A tryptophan is the most distinctive residue at this site on an HTH hxlR-type domain-containing protein from Alphaproteobacteria. Its broad ring lies on a helical surface of leucines, valines and alanines, with a histidine and several charged residues farther along.

Target sequence: MTSTWGVLTLIALKSGTLRFSELRRKVNGVSERMLTQTLQQLEGDRLLTRRSYPVVPPHVEYTLTDLGHEAAAHVECLANWVEDHMPQLAAMPEQA

Starting minibinder sequence: SHRKRAIREILEPLGRALAESLLAVIKKKGLADPKEDREPVERLLAATVDVLHEQVEAVLDAQ

Co-folded model of the target and the binder:
């Protein structure tokens, strides 16, 4: 299941272009392997672009595409709805 | 577990509605290939439901 990291990575990139190490810090708990796999999946889905600079040490940056920004806005919309309705969700009955 | 299931039953239709909204917006803006982008969009919003459901569960379990 890589979907959790994809959602969190997409949200982290709303603020602008980030390097791999910056994403690792913003996406708490993700391993390097999982973040690499997640970024490859998001790039394949055309939600972000990857830019590599030919320098030493290598420098790689990730930026949301316009498609990625629309996707992130919808993800955030659902997240905001849940936050706004947490008291009502918490008050739902537990019994059968 | 009944409350957890009930919460998911609220969130899943919302996720599907937002996936359809996203598909409509990106098609209108010319950002999408409708055949290639439906599955990734649906996957993303379903994953968003999963993430948020886990967060709600964690809040409820911490009380």
């Amino acid at each position: 299941m890589t979907s959790t990291w994809g959602v969190l990575t997409l949200i982290a990139l709303k603020s602008g272009t980030l390097r791999f190490s910056e994403l690792r810090r913003k996406v708490n708990g993700v391993s390097e392997r999982m973040l690499t796999q997640t970024l490859q999946q998001l790039e394949g889905d055309r939600l972000l672009t990857r830019r590599s600079y030919p320098v030493v040490p290598p420098h790689v940056e990730y930026t949301l595409t316009d498609l990625g920004h629309e996707a992130a806005a919808h993800v955030e919309c659902l997240a905001n709805w849940v936050e706004d309705h947490m008291p009502q969700l918490a008050a739902m009955p537990e019994q059968a | 577990s009944h409350r957890k299931r009930a919460i998911r039953e609220i969130l899943e239709p919302l996720g599907r509605a937002l996936a359809e909204s996203l598909l409509a917006v990106i098609k209108k803006k010319g950002l999408a290939d409708p055949k290639e982008d439906r599955e990734p969009v649906e996957r993303l919003l379903a994953a968003t439901v999963d993430v948020l459901h886990e967060q709600v569960e964690a809040v409820l379990d911490a009380q």

The 63-residue binder lays two helices, joined by a loop, across this surface. The first runs past the target's Trp81, Leu78 and His74, and the second covers its Val75, Val82 and Met86. All structures and binding effects described here come from computation, and none from experiment. Each step makes one change to the working design, the best binder found up to that point.

## Step 1: Methionine at 45

Changing leucine 45 to methionine, in the second helix, gives a binder that is predicted to bind more tightly. The leucine only grazes the target's His74, whereas methionine rests against both His74 and Val75. Its longer, unbranched chain probably reaches a surface that leucine cannot. The backbone of binder Leu31 also gains a hydrogen bond to target Arg46. Met45 enters the working design.

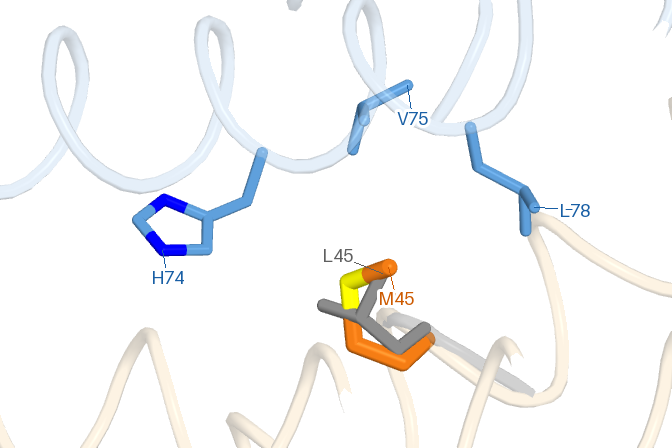
Leucine 45 to methionine, with the old side chain in gray, the new one in orange, and target His74, Val75 and Leu78 in blue. Dashes in these pictures mark polar contacts in a single prediction; the text goes by what most predictions agree on, which may be fewer bonds.

## Step 2: Histidine at 31

With the change of leucine 31 to histidine in its loop, the binder is predicted to bind much more weakly. Leucine lies against target Asp66 and Leu67 while its backbone bonds to Arg46. Histidine keeps no lasting contact, which suggests that its polar ring is a poor substitute for an aliphatic group in seating the loop. Leu31 stays.

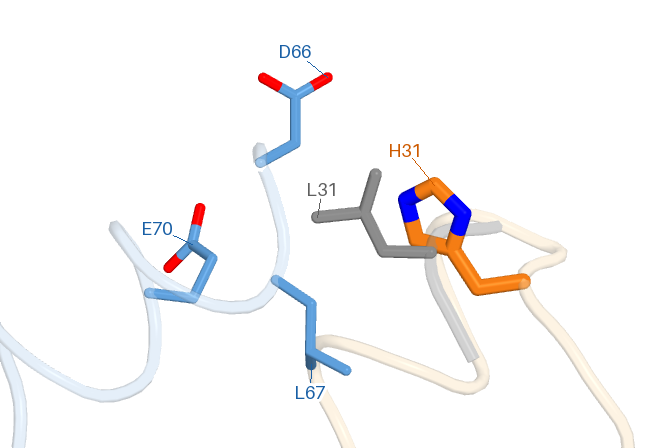
Leucine 31 to histidine, beside target Asp66, Leu67 and Glu70.

## Step 3: Aspartate at 15

The change of glycine 15 to aspartate, in the first helix, is predicted to make binding far weaker. Glycine just brushes target Leu78, and the variant cannot be placed on the target with confidence. There may be little room for a side chain here, least of all a charged one beside a leucine. The glycine is kept.

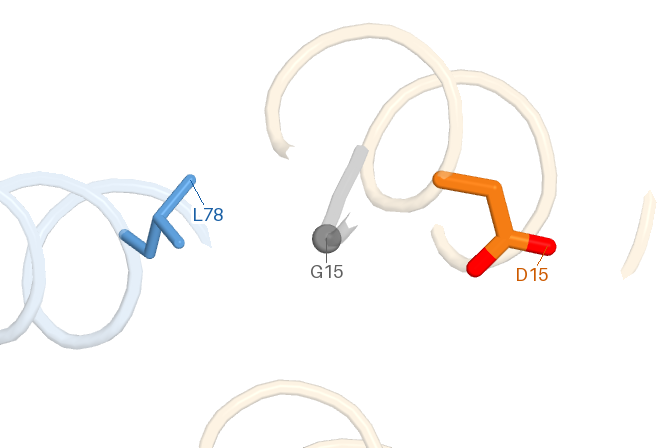
Glycine 15 to aspartate, near target Leu78.

## Step 4: Tryptophan at 18

Changing leucine 18 to tryptophan, also in the first helix, leaves predicted binding about the same. The leucine touches target Leu78, and the larger ring adds His74 and Cys77. Elsewhere, binder Met45 trades target His74 for Leu78, while binder His2 and Leu11 lose target Glu94 and Trp81, respectively. Gains and losses appear to cancel, and the working design retains Leu18.

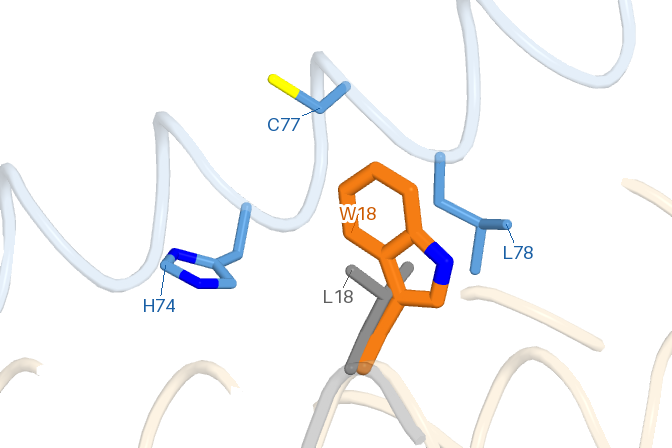
Leucine 18 to tryptophan, with target His74, Cys77 and Leu78.

## Step 5: Asparagine at 52

A binder carrying leucine 52 to asparagine is predicted to bind far more weakly. From the second helix, leucine nestles among the target's Leu78, Ala79 and Val82. The variant has no reliable bound structure, but the likely difficulty is that an amide gives up water on burial and finds no hydrogen-bond partner among these side chains. The change is dropped.

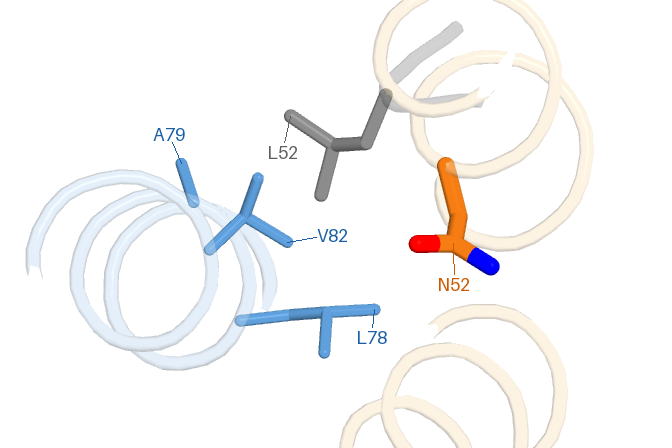
Leucine 52 to asparagine, superimposed on the earlier design's pose, with target Leu78, Ala79 and Val82.

## Step 6: Proline at 14

Predicted binding falls steeply on changing leucine 14 to proline. This first-helix leucine lies against target Leu78 and Trp81, and with proline the binder's position becomes uncertain. Proline has less reach and lacks the backbone NH that a helix uses for hydrogen bonding, so lost packing and a distorted helix could both contribute. Leu14 remains.

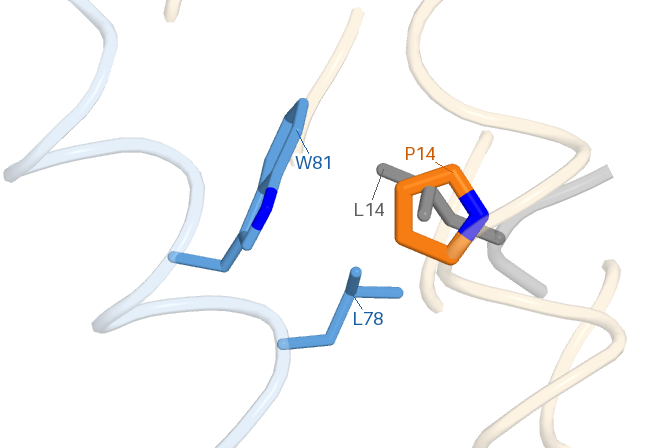
Leucine 14 to proline, next to target Leu78 and Trp81.

## Step 7: Lysine at 44

After the change of leucine 44 to lysine in the second helix, the design is predicted to bind much more weakly. Leucine occupies a nonpolar patch formed by target Leu10, Ala71 and Val75. No dependable arrangement emerges for the variant, presumably because the charged tip of lysine is costly to bury there. The leucine is retained.

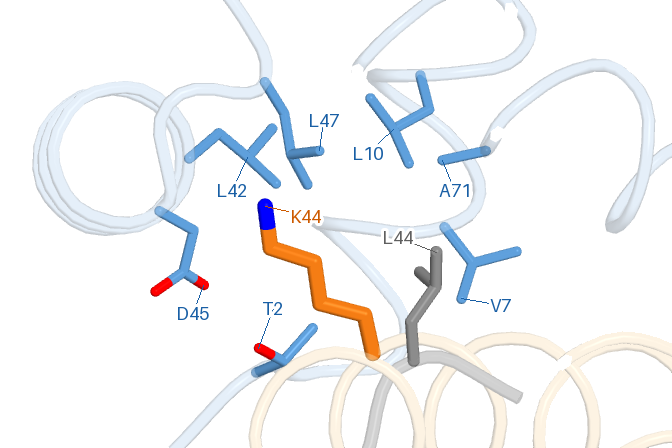
Leucine 44 to lysine, overlaid on the earlier design's pose, among target residues including Leu10, Asp45 and Ala71.

## Step 8: Arginine at 63

At the binder's C-terminus, glutamine 63 to arginine makes no appreciable difference to predicted binding. Glutamine scarcely reaches target Ala90, and arginine finds no stable partner. An end residue facing mostly solvent probably has little influence on recognition. The working design keeps Gln63.

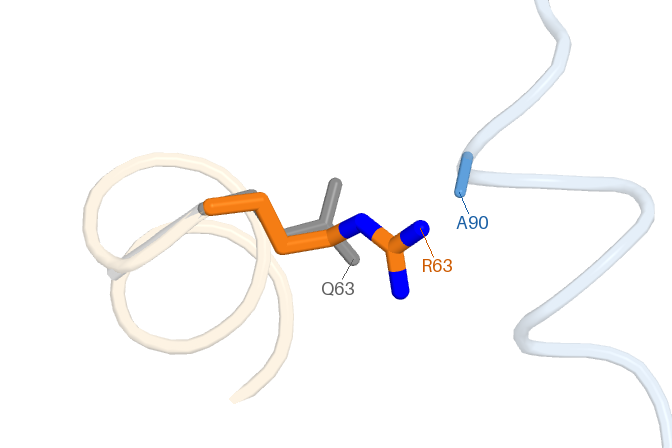
Glutamine 63 to arginine, near target Ala90.

## Step 9: Phenylalanine at 7

Changing isoleucine 7 to phenylalanine, early in the first helix, yields a design predicted to bind far more weakly. Isoleucine touches target Leu89, and the ring extends to Trp81 and Val82 as well. Other contacts appear too, including a hydrogen bond from binder Arg3 to the backbone of target Met92.

However, binder His2 loses target Glu94 and Ala96, and binder Ile10 loses target Met92. The ring may displace the target's tail, although the contacts alone do not explain so large a decline. Ile7 stays.

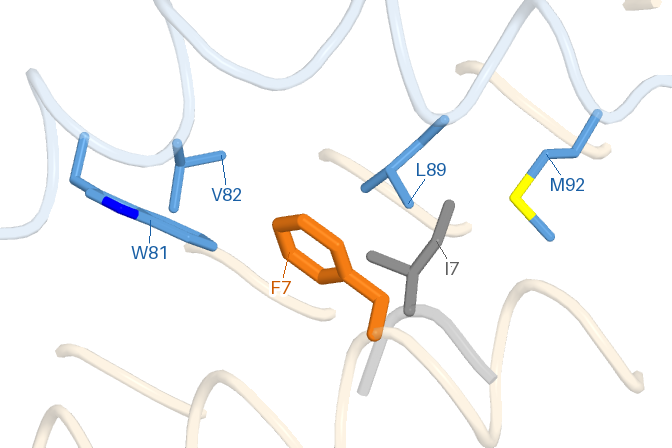
Isoleucine 7 to phenylalanine, with target Trp81, Val82, Leu89 and Met92.

## Step 10: Phenylalanine at 22

With leucine 22 to phenylalanine in the first helix, the binder is predicted to bind about as tightly as before. Both residues meet target Glu70, Ala71 and His74 and form a backbone hydrogen bond to His74. The ring adds target Leu67, and binder Leu18 picks up target Cys77. These gains seem to be offset as binder Lys29 and Met45 lose their packing against target Glu70 and Val75, respectively. Leu22 is kept.

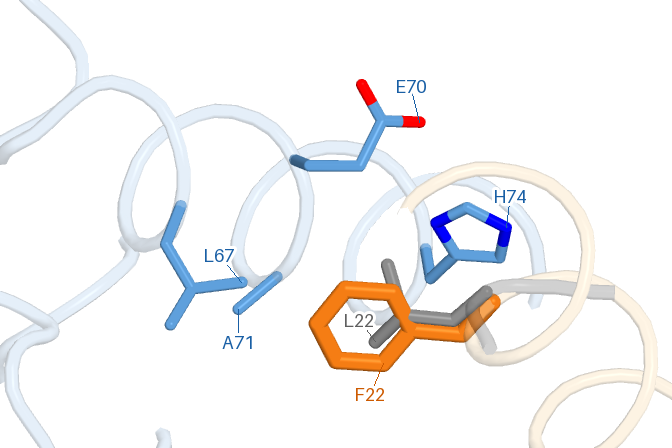
Leucine 22 to phenylalanine, beside target Leu67, Glu70, Ala71 and His74.

## Step 11: Tyrosine at 45

Much weaker binding is predicted for methionine 45 to tyrosine. Methionine fits against target His74 and Val75, while the tyrosine variant yields no trustworthy model of the complex. Taken with the earlier leucine, this suggests a confined space that rewards a slender, flexible chain but cannot accept a rigid ring. Met45 is carried forward.

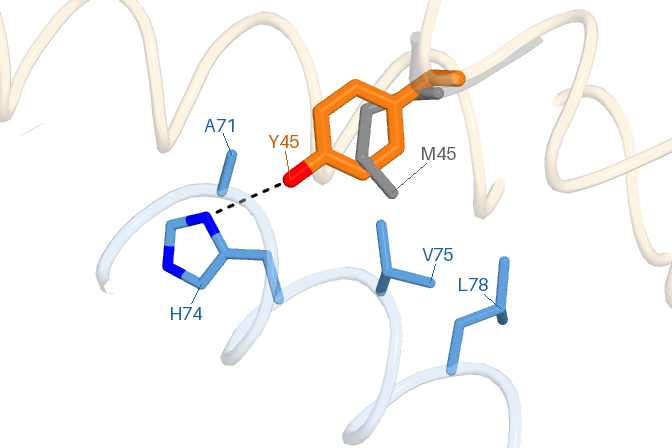
Methionine 45 to tyrosine, with target Ala71, His74, Val75 and Leu78.

## Step 12: Aspartate at 48

Changing threonine 48 to aspartate, midway along the second helix, produces a binder predicted to bind far more weakly. Threonine, which has a methyl group to offer, sits against target Val75 and Leu78. How the variant would sit is unclear. Aspartate is similar in size, so burying its charge is the likelier problem. Thr48 remains.

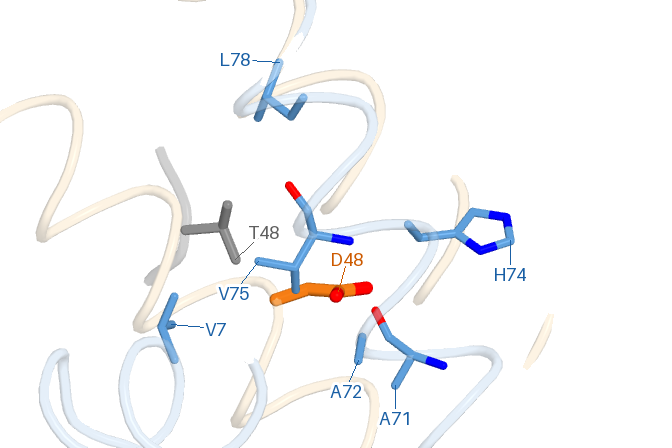
Threonine 48 to aspartate, placed on the earlier design's pose, among target residues including His74, Val75 and Leu78.

## Step 13: Alanine at 13

The design with proline 13 to alanine is predicted to bind more tightly. Neither residue makes sustained contact with the target, and binder Met45 even loses its contact with target Val75, so the interface does not explain the gain. Alanine favors helices and restores a backbone NH, and may therefore steady the first helix next to binder Leu14. Ala13 joins the working design.

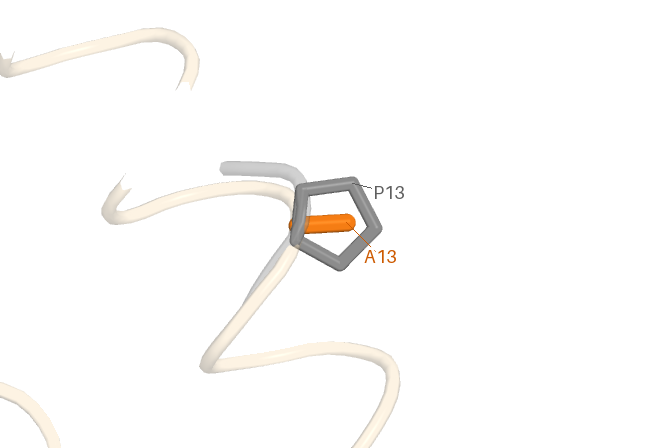
Proline 13 to alanine, with no target residue near enough to be shown.

## Step 14: Glutamate at 18

Predicted binding is essentially unchanged by leucine 18 to glutamate. In the current working design, leucine touches target His74 and Leu78, whereas glutamate touches Cys77. Binder Leu22 loses its backbone hydrogen bond to target His74, but binder Ile7, Val25 and Leu31 gain contacts with target Met92, His74 and Leu67, respectively. Since both tryptophan and glutamate are tolerated, position 18 probably lies at the partly exposed rim of the interface. The change is not adopted.

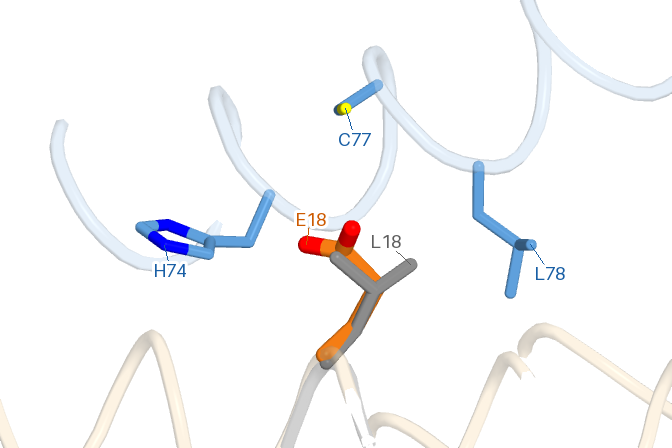
Leucine 18 to glutamate, near target His74, Cys77 and Leu78.

## Step 15: Asparagine at 7

On changing isoleucine 7 to asparagine, the binder is predicted to bind more weakly. Asparagine still touches target Leu89 and adds a hydrogen bond to its backbone. Yet binder Arg3 loses its hydrogen bond to the backbone of target Ala90, along with its packing against Met92 and Glu94. As with phenylalanine, a local gain seems to come at the expense of the neighbors' hold on the target's tail. The isoleucine is retained.

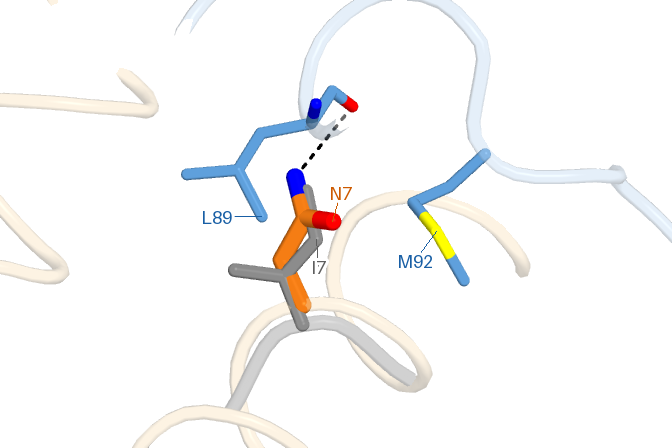
Isoleucine 7 to asparagine, beside target Leu89 and Met92.

## Step 16: Arginine at 55

Glutamine 55 to arginine, in the second helix, has little effect on predicted binding. Glutamine has no persistent partner, while arginine forms a salt bridge with target Glu83, and binder Ile7 gains contact with target Met92. An exposed ion pair may barely repay the cost of shedding water and immobilizing a long side chain. Gln55 stays.

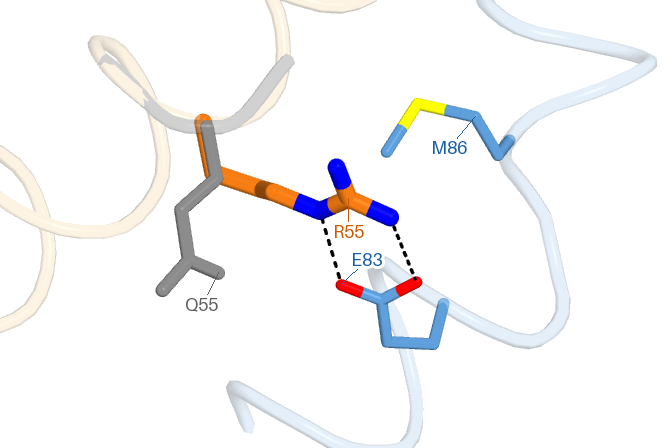
Glutamine 55 to arginine, with target Glu83 and Met86.

## Step 17: Glutamine at 37

Changing aspartate 37 to glutamine, near the start of the second helix, gives a design predicted to bind more tightly. Aspartate forms a salt bridge with target Arg46. Glutamine instead hydrogen-bonds to the backbone of target Asp45 and leans on Leu67.

Nearby, binder Leu31 gives up its backbone bond to target Arg46 and gains packing against Leu67 and Glu70, while binder Ile26 loses target Glu70. The longer, neutral amide plausibly suits a corner that combines acidic residues with nonpolar surface. Gln37 is adopted.

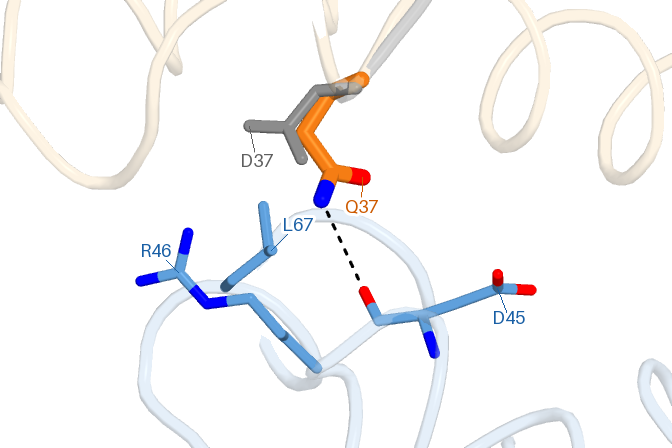
Aspartate 37 to glutamine, with target Asp45, Arg46 and Leu67.

## The resulting design and the site's preferences

The best design combines leucine 45 to methionine, proline 13 to alanine and aspartate 37 to glutamine. It is predicted to bind far more tightly than the starting binder, and its interface is modelled with confidence.

Final sequence: SHRKRAIREILEALGRALAESLLAVIKKKGLADPKEQREPVERLMAATVDVLHEQVEAVLDAQ

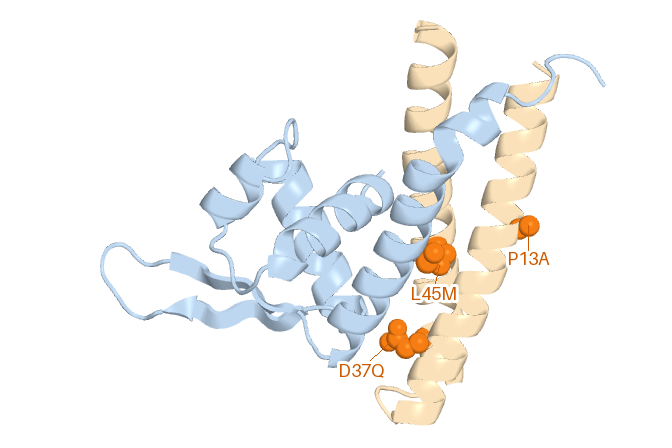
The final complex, with the target in pale blue, the binder in pale orange and the side chains that differ from the start as orange spheres.

The predictions favor a closely fitted, uncharged center. Binder Leu14 covers target Leu78 and Trp81, while binder Leu44, Thr48 and Leu52 follow the target's helix from Ala71 to Val82. Among the residues tried, flexible methionine does best at binder position 45, beside target His74, and glycine at position 15. Alanine is preferred to proline at binder position 13, even without touching the target.

Toward the ends of the interface, the predictions favor aliphatic residues at binder positions 7 and 31 and a neutral amide at 37. Binder Arg3, Lys29 and Arg43 form modelled salt bridges with target Glu94, Glu70 and Asp45, respectively, though no step tests them directly. Binder positions 18, 22, 55 and 63 tolerate the replacements tried, but neither added bulk nor a new salt bridge improves predicted binding there.

What the predictions disfavor in the binder is charge at 15, 44 or 48, polar replacements at 7, 31 or 52, aromatic rings at 7 or 45, and proline in the middle of the first helix.